Student: The target is a rhodanese domain-containing protein from Floricoccus.

Target sequence: MIEQISTTDLENLINKDKDDSLIIVDVREPYEYEEGHIADSVNIPLNQLPLALESFEEDQNYYIICHLGQRSMHACNYLAANDIKTTNVIGGMEAWTGDIEIGNEY

Starting nanobody sequence: QVQLQESGGGLVQAGGSLRLSCAASGSTSGIRRMGWYRQAPGKLRELVAAIFGGVLKIYADSVKGRFTISRDNAKNTVYLQMNSLKAEDTAVYYCNAYSRENGQPSNYWGQGTQVTVSS

Co-folded model of the target and the binder:
């Protein structure tokens, strides 16, 4: 069963995270990420997750976001099948109202 | 405030190896991401490698399999091990730290260290 979180609750977690323990993975394409993303997030496009799998730790929870929540649910299911703990961000970047960083890919 | 100090740059022959270090000091408890960017003359600065939450590592396609980012036990220093160096890797390498303190995001940059790969 894939855990889910709203964008509002995710923003609250980001603001309260003192221990560098919260990791957000944005599975959109690079051009989408460059146009605006959560600054705390790392971009790993959905189709590149298999190549990045060794970078994930089994005892770490990962928050997975995309534009609307569909690609991120696919990513969550893929990662969970490989024993990676994930939480899907409902509503995606479309619903995000927090801080935005632009760029990061040139 | 976070201060970053890079070291380990230099001149190396193609095929060689080099290890960069970046030590963070100051208010380091808020750091969420540390990484390496590089900028060659006349080019835009590009991401080389980053480590998020101390555990999730990402790499530019051009360096995958050749470069490895890592971090010390205290989480204050990140390293970039650069193997199989190519002329195209010649650039100034910058350390970056993203920090969030009391909900306020900040980016910090080092002064840069030159890496020159001769063929």
């Amino acid at each position: 069963m894939i855990e889910q979180i709203s964008t509002t609750d995710l923003e609250n977690l980001i603001n309260k995270d003192k221990d560098d323990s919260l990791i957000i993975v944005d599975v959109r394409e690079p051009y989408e990420y460059e146009e605006g993303h959560i600054a705390d997030s790392v971009n790993i496009p959905l189709n590149q997750l298999p190549l990045a799998l060794e970078s994930f730790e089994e005892d770490q929870n990962y928050y997975i976001i995309c534009h609307l929540g569909q690609r991120s649910m696919h990513a969550c299911n893929y990662l969970a099948a490989n024993d990676i703990k994930t939480t899907n961000v409902i509503g995606g970047m479309e619903a995000w109202t927090g801080d935005i960083e632009i760029g990061n890919e040139y | 405030q976070v201060q970053l100090q890079e070291s380990g740059g230099g001149l190396v022959q193609a095929g060689g190896s080099l290890r960069l270090s970046c030590a963070a000091s100051g208010s380091t408890s808020g750091i969420r991401r540390m990484g390496w960017y590089r900028q060659a003359p006349g080019k835009l600065r590009e991401l080389v490698a980053a480590i998020f939450g101390g555990v999730l590592k990402i790499y530019a396609d051009s360096v995958k399999g050749r470069f490895t980012i890592s971090r010390d036990n205290a989480k204050n220093t990140v390293y970039l091990q650069m193997n199989s160096l190519k002329a195209e890797d010649t650039a100034v390498y910058y350390c970056n730290a993203y920090s969030r303190e009391n909900g306020q995001p900040s980016n910090y940059w080092g002064q840069g260290t030159q890496v020159t790969v001769s063929s």

All structures and effects on binding are computed, not measured. What happens when the binder takes the mutations arginine 32 to lysine, phenylalanine 52 to histidine and glycine 53 to lysine?

Tutor: They are expected to enhance affinity, making this design the incumbent, on which further mutations build. Where glycine only grazed the target, Lys53 forms a salt bridge with target Asp20, lies against Ile23 and hydrogen-bonds to the Leu22 backbone. His52 adds a hydrogen bond to the target's Asp40 backbone, which a phenylalanine ring cannot offer. Lys32 trades salt bridges with target Asp17 and Asp40 for one with Asp20. The binder also shifts, so no single mutation earns the credit.

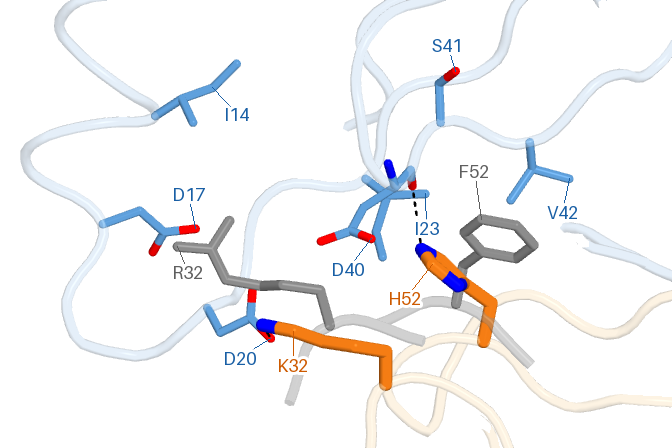
Phenylalanine 52 to histidine and arginine 32 to lysine, old side chains gray and new orange, with target Asp17, Asp20, Asp40 and Val42 in blue. Only one of the repeated predictions is pictured each time, with dashes for its possible hydrogen bonds; the text goes by what most predictions agree on, which may be fewer bonds.

Student: What about histidine 52 to leucine, asparagine 102 to aspartate, glutamine 104 to isoleucine and proline 105 to alanine?

Tutor: Expected affinity falls sharply, and the binder cannot be placed reliably. Only His52 had steady target contacts, so losing its hydrogen bond is a plausible cause.

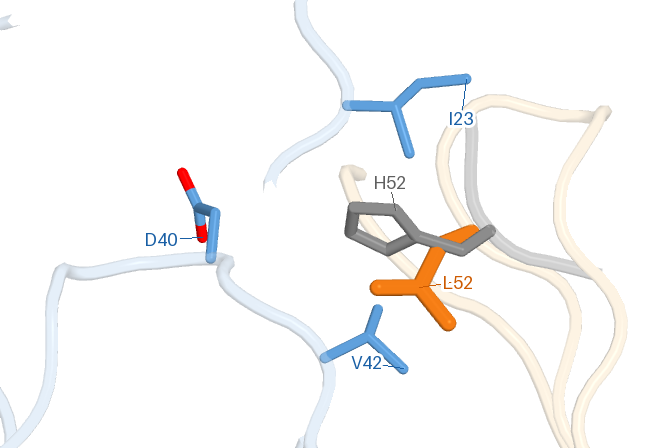
Histidine 52 to leucine, near target Ile23, Asp40 and Val42.

Student: And arginine 100 to lysine alone?

Tutor: That is expected to enhance affinity, and it joins the incumbent. Both side chains form salt bridges with target Asp40 and Glu101, so those contacts don't explain the preference. Elsewhere, binder Val55 gains contact with target Tyr62.

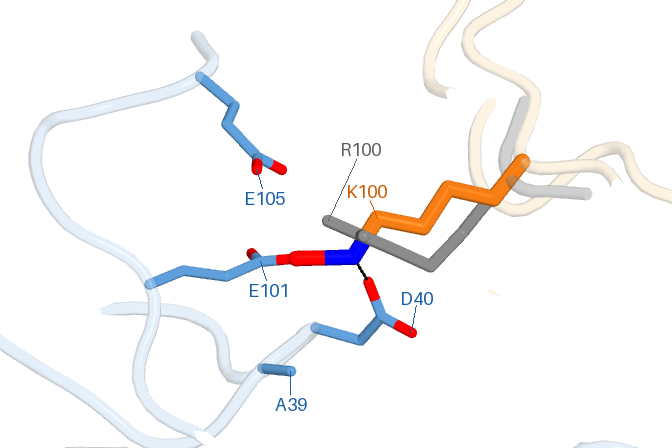
Arginine 100 to lysine, near target Asp40, Glu101 and Glu105.

Student: How about leucine 56 to methionine, lysine 57 to phenylalanine, tyrosine 98 to asparagine and lysine 100 to arginine?

Tutor: This design is expected to reduce affinity. Met56 keeps most of leucine's contacts, exchanging target Ile23 for Val25. Phe57 loses the salt bridge to target Glu57, and Asn98 lets go of target Glu105. Arg100 also undoes the previous mutation.

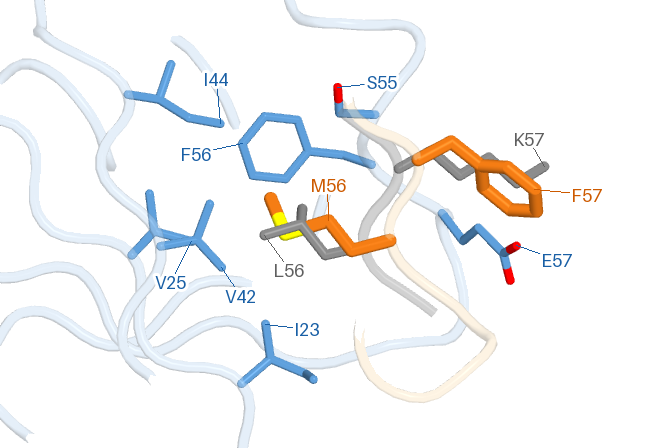
Leucine 56 to methionine and lysine 57 to phenylalanine, near target Ile23, Val25, Ser55 and Glu57.

Student: What of tyrosine 98 to arginine, asparagine 102 to aspartate and proline 105 to alanine?

Tutor: Reduced affinity is predicted. Arg98 replaces tyrosine's hydrogen bond to target Glu105 with a salt bridge, while the other two positions make no lasting contact before or after. The contacts leave this loss unexplained.

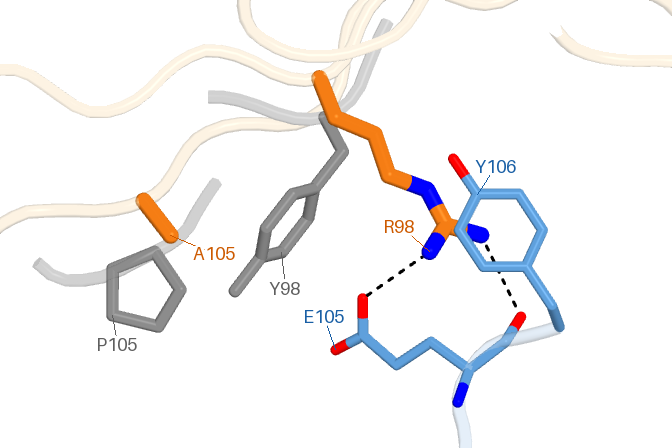
Tyrosine 98 to arginine and proline 105 to alanine, with target Glu105 and Tyr106.

Student: Suppose we combine lysine 32 to threonine, leucine 56 to tyrosine, lysine 57 to arginine and isoleucine 58 to alanine?

Tutor: That is expected to reduce affinity greatly, and no dependable bound arrangement emerges. In the incumbent, Leu56 nestles among target Ile23, Val42, Phe56 and Tyr62, where tyrosine may be too large. Threonine cannot keep Lys32's salt bridges to target Asp20 and Asp40, and alanine probably loses Ile58's contact with target Val42 and Tyr106.

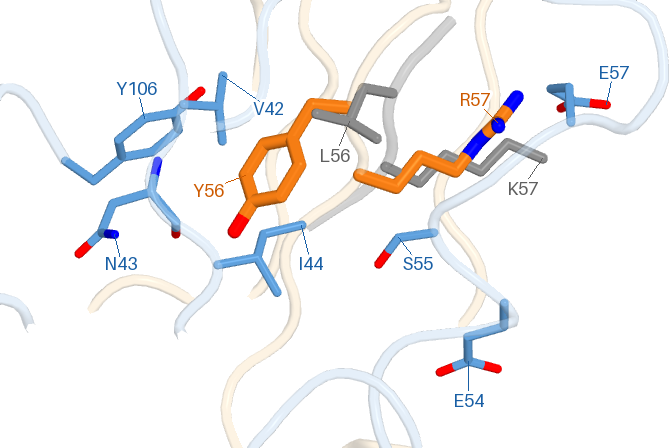
Leucine 56 to tyrosine and lysine 57 to arginine, overlaid on the incumbent's pose near target Val42, Ser55 and Glu57.

Student: And arginine 33 to serine, methionine 34 to arginine, tyrosine 98 to arginine and glutamine 104 to isoleucine?

Tutor: Together they are expected to enhance affinity, and all four enter the incumbent. Ser33 gives up arginine's salt bridge to target Glu105 and hydrogen-bonds to target Tyr106. Arg98 now supplies that bridge, and both it and binder His52 rest against target Tyr106. Positions 34 and 104 still make no steady contact. Since Arg98 also appeared in a losing design, it may suit this spot only once Arg33 stops competing for the same glutamate.

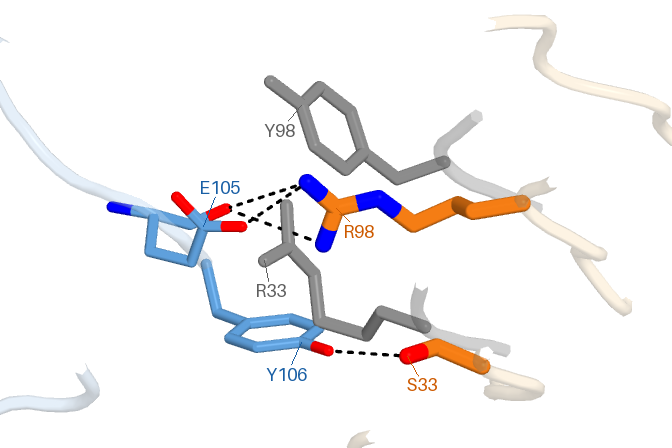
Arginine 33 to serine and tyrosine 98 to arginine, beside target Glu105 and Tyr106.

Student: What follows from lysine 53 to asparagine, valine 55 to phenylalanine and leucine 56 to isoleucine?

Tutor: A large drop in predicted affinity, with the binder's position uncertain. Neutral asparagine cannot keep the salt bridge to target Asp20, and phenylalanine may crowd Val55's place against target Glu57, Gln60 and Tyr62.

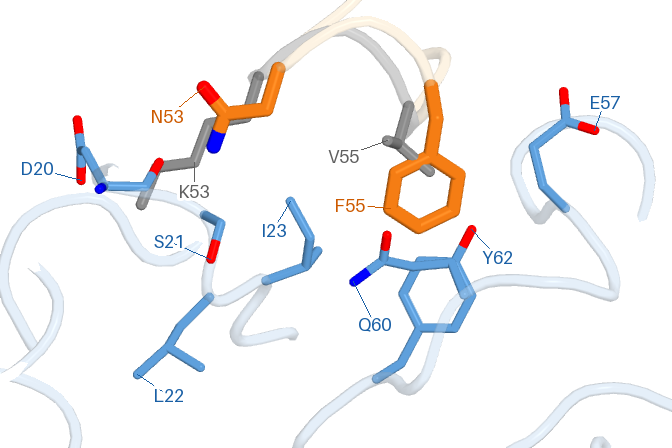
Lysine 53 to asparagine and valine 55 to phenylalanine, overlaid on the incumbent's pose near target Asp20, Gln60 and Tyr62.

Student: How do alanine 50 to leucine, lysine 53 to leucine, leucine 56 to alanine and arginine 98 to phenylalanine fare?

Tutor: They are expected to reduce affinity severely. With no trustworthy complex, the reasons are inferred: the charges facing target Asp20 and Glu105 vanish, Ala56 probably underfills the hydrophobic patch, and Leu50 may crowd target Tyr106.

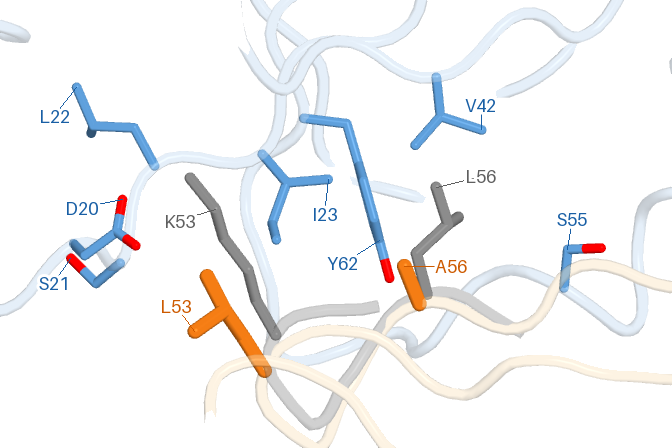
Lysine 53 to leucine and leucine 56 to alanine, overlaid on the incumbent's pose near target Asp20, Ile23 and Val42.

Student: What about alanine 50 to glycine, histidine 52 to arginine, tyrosine 59 to phenylalanine and lysine 100 to alanine?

Tutor: Predicted affinity is far lower, and the placement is unresolved. His52 hydrogen-bonds to target Tyr106 and the Asp40 backbone, a geometry the longer arginine may not match. Alanine also removes Lys100's salt bridge to target Asp40.

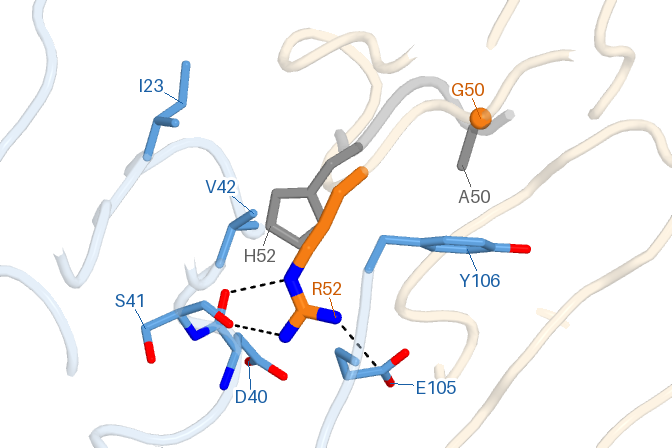
Histidine 52 to arginine and alanine 50 to glycine, near target Asp40, Val42 and Tyr106.

Student: And lysine 53 to arginine, leucine 56 to valine and isoleucine 58 to leucine?

Tutor: These are expected to reduce affinity steeply, leaving no convincing pose. Charge and hydrophobic character are conserved, which suggests that side-chain shape matters around target Asp20, Ile23 and Val42.

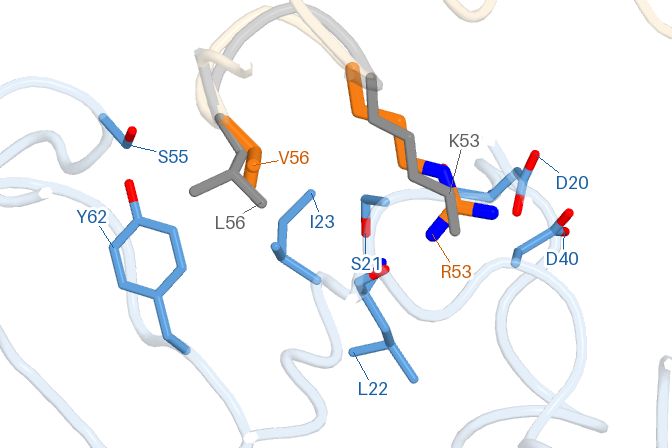
Lysine 53 to arginine and leucine 56 to valine, overlaid on the incumbent's pose near target Asp20, Ile23 and Tyr62.

Student: What comes of valine 55 to isoleucine, lysine 57 to tyrosine, isoleucine 58 to tyrosine and lysine 100 to tryptophan?

Tutor: Affinity is expected to fall a long way, and the binder finds no clear position. The lysines paired with target Glu57 and Asp40 are gone, and the bulky aromatic replacements may not fit.

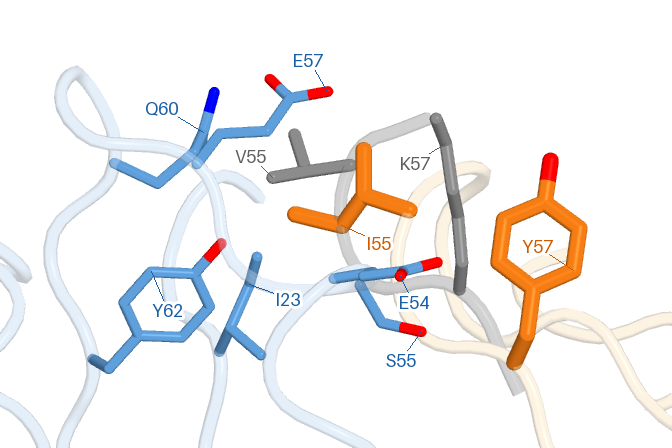
Valine 55 to isoleucine and lysine 57 to tyrosine, near target Ser55, Glu57 and Tyr62.

Student: How about serine 33 to isoleucine, isoleucine 58 to threonine and tyrosine 59 to valine?

Tutor: This design is expected to reduce affinity greatly. All three positions disengage: 33 from target Tyr106, 58 from target Val42 and Tyr106, and 59 from target Glu54. Binder His52 also loses its hydrogen bonds, suggesting that it relies on these residues to hold it in place.

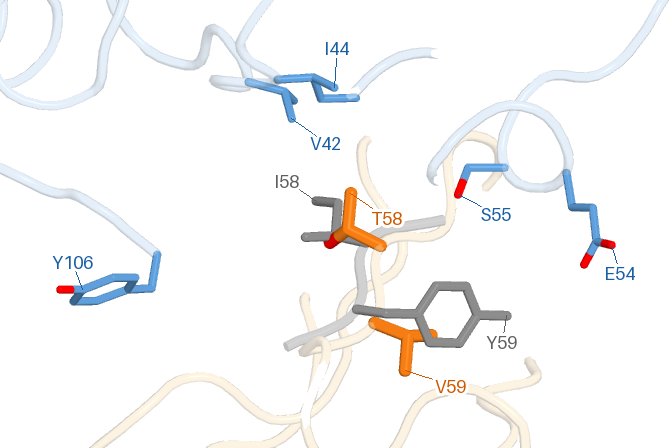
Isoleucine 58 to threonine and tyrosine 59 to valine, near target Val42, Glu54 and Tyr106.

Student: And histidine 52 to phenylalanine, isoleucine 58 to valine, tyrosine 59 to phenylalanine and arginine 98 to proline?

Tutor: Much weaker affinity is predicted, without a reliable structure. Phenylalanine cannot make histidine's hydrogen bonds, and proline cannot form a salt bridge with target Glu105. Either loss could contribute.

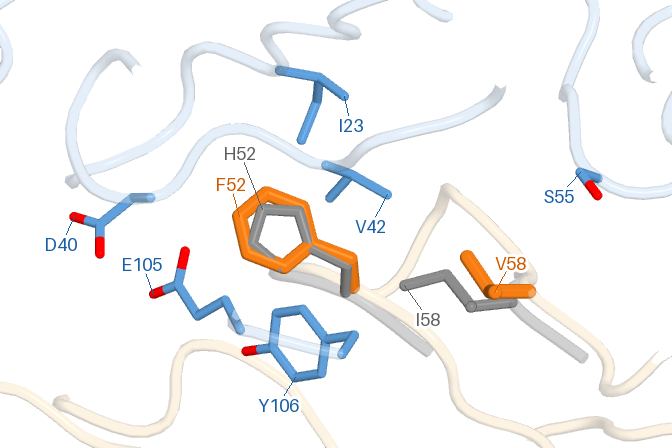
Histidine 52 to phenylalanine and isoleucine 58 to valine, near target Asp40, Val42 and Tyr106.

Student: What does serine 106 to threonine do?

Tutor: Expected affinity is essentially unchanged, so the incumbent stays. Neither side chain engages the target steadily, although binder Val55 picks up contact with target Ile23.

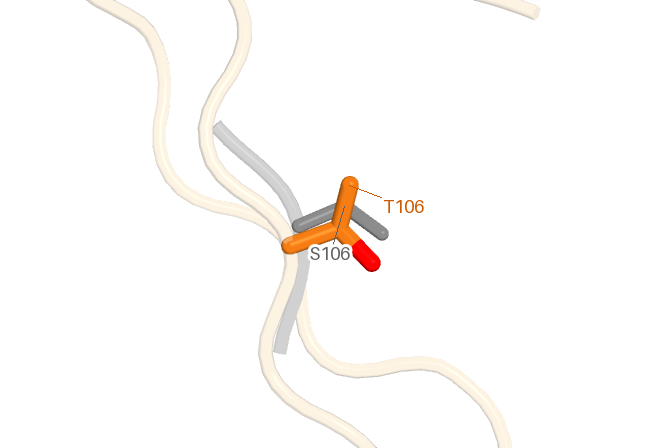
Serine 106 to threonine, with no target residue close enough to draw.

Student: What about serine 33 to tyrosine, valine 55 to isoleucine, leucine 56 to isoleucine and tyrosine 59 to aspartate?

Tutor: They are expected to reduce affinity. The binder shifts, with Ile55 taking over target Val42 and Phe56 while Ile56 retains only target Ser55. Tyr33 touches target Tyr106 without serine's hydrogen bond. Asp59 loses target Glu54, perhaps through charge repulsion.

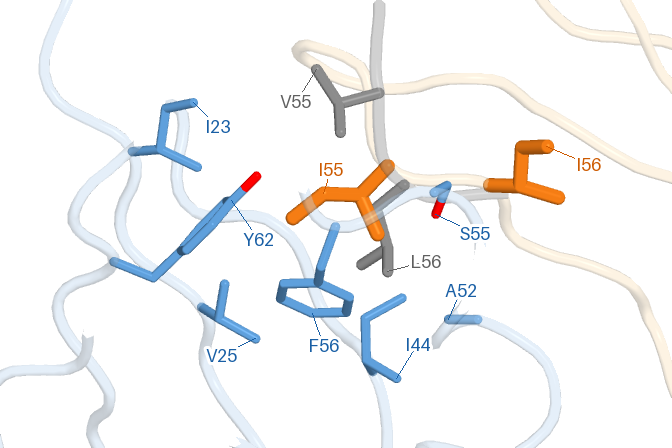
Valine 55 to isoleucine and leucine 56 to isoleucine, with the old binder overlaid on the new pose near target Ser55, Phe56 and Tyr62.

Student: And lysine 32 to leucine, glutamate 101 to valine, serine 106 to threonine and asparagine 107 to aspartate?

Tutor: This combination is expected to enhance affinity and becomes the incumbent. Leu32 leans on target Asp40, whereas lysine touched target Asp20 and hydrogen-bonded to the Asp19 backbone. The other three make no persistent contact, and binder Arg98 loses its packing against target Tyr106, so the contacts don't readily explain the gain.

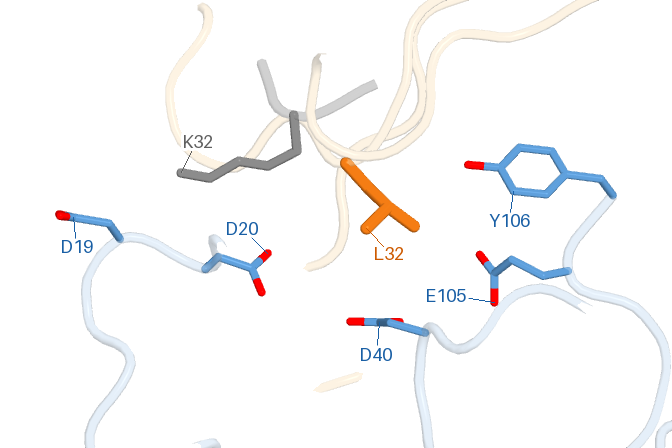
Lysine 32 to leucine, near target Asp19, Asp20 and Asp40.

Student: Which design is best overall?

Tutor: This last one, which has a confidently modelled interface and far higher expected affinity than the start.

Its sequence is: QVQLQESGGGLVQAGGSLRLSCAASGSTSGILSRGWYRQAPGKLRELVAAIHKGVLKIYADSVKGRFTISRDNAKNTVYLQMNSLKAEDTAVYYCNARSKVNGIPTDYWGQGTQVTVSS

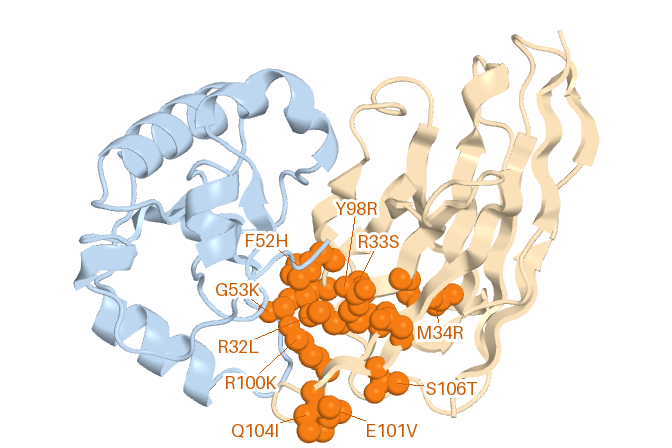
The final complex, with the target pale blue, the binder pale orange and side chains that differ from the start as orange spheres.

Student: So what does this target want from a binder?

Tutor: The predictions favor a closely fitted hydrophobic centre in CDR2. Binder Leu56 sits against target Ile23, Val42, Phe56 and Tyr62, flanked by binder Val55 and Ile58. Binder Lys57 pairs its backbone with target Ser55, and binder Tyr59 meets target Glu54.

Around that centre, they favor basic side chains facing acidic loops: Lys53 at target Asp20, Arg98 beside target Glu105, and lysine over arginine at position 100, near target Asp40 and Glu101. Target Tyr106 appears to suit small neighbours, binder Ser33 and Ala50, along with a hydrogen-bonding His52.

They disfavor stripping those charges, adding bulky aromatics at the centre, or replacing binder His52, Lys53, Leu56 or Ile58, even with similar residues. Those replacements always came with other mutations, so each position's individual importance remains an inference.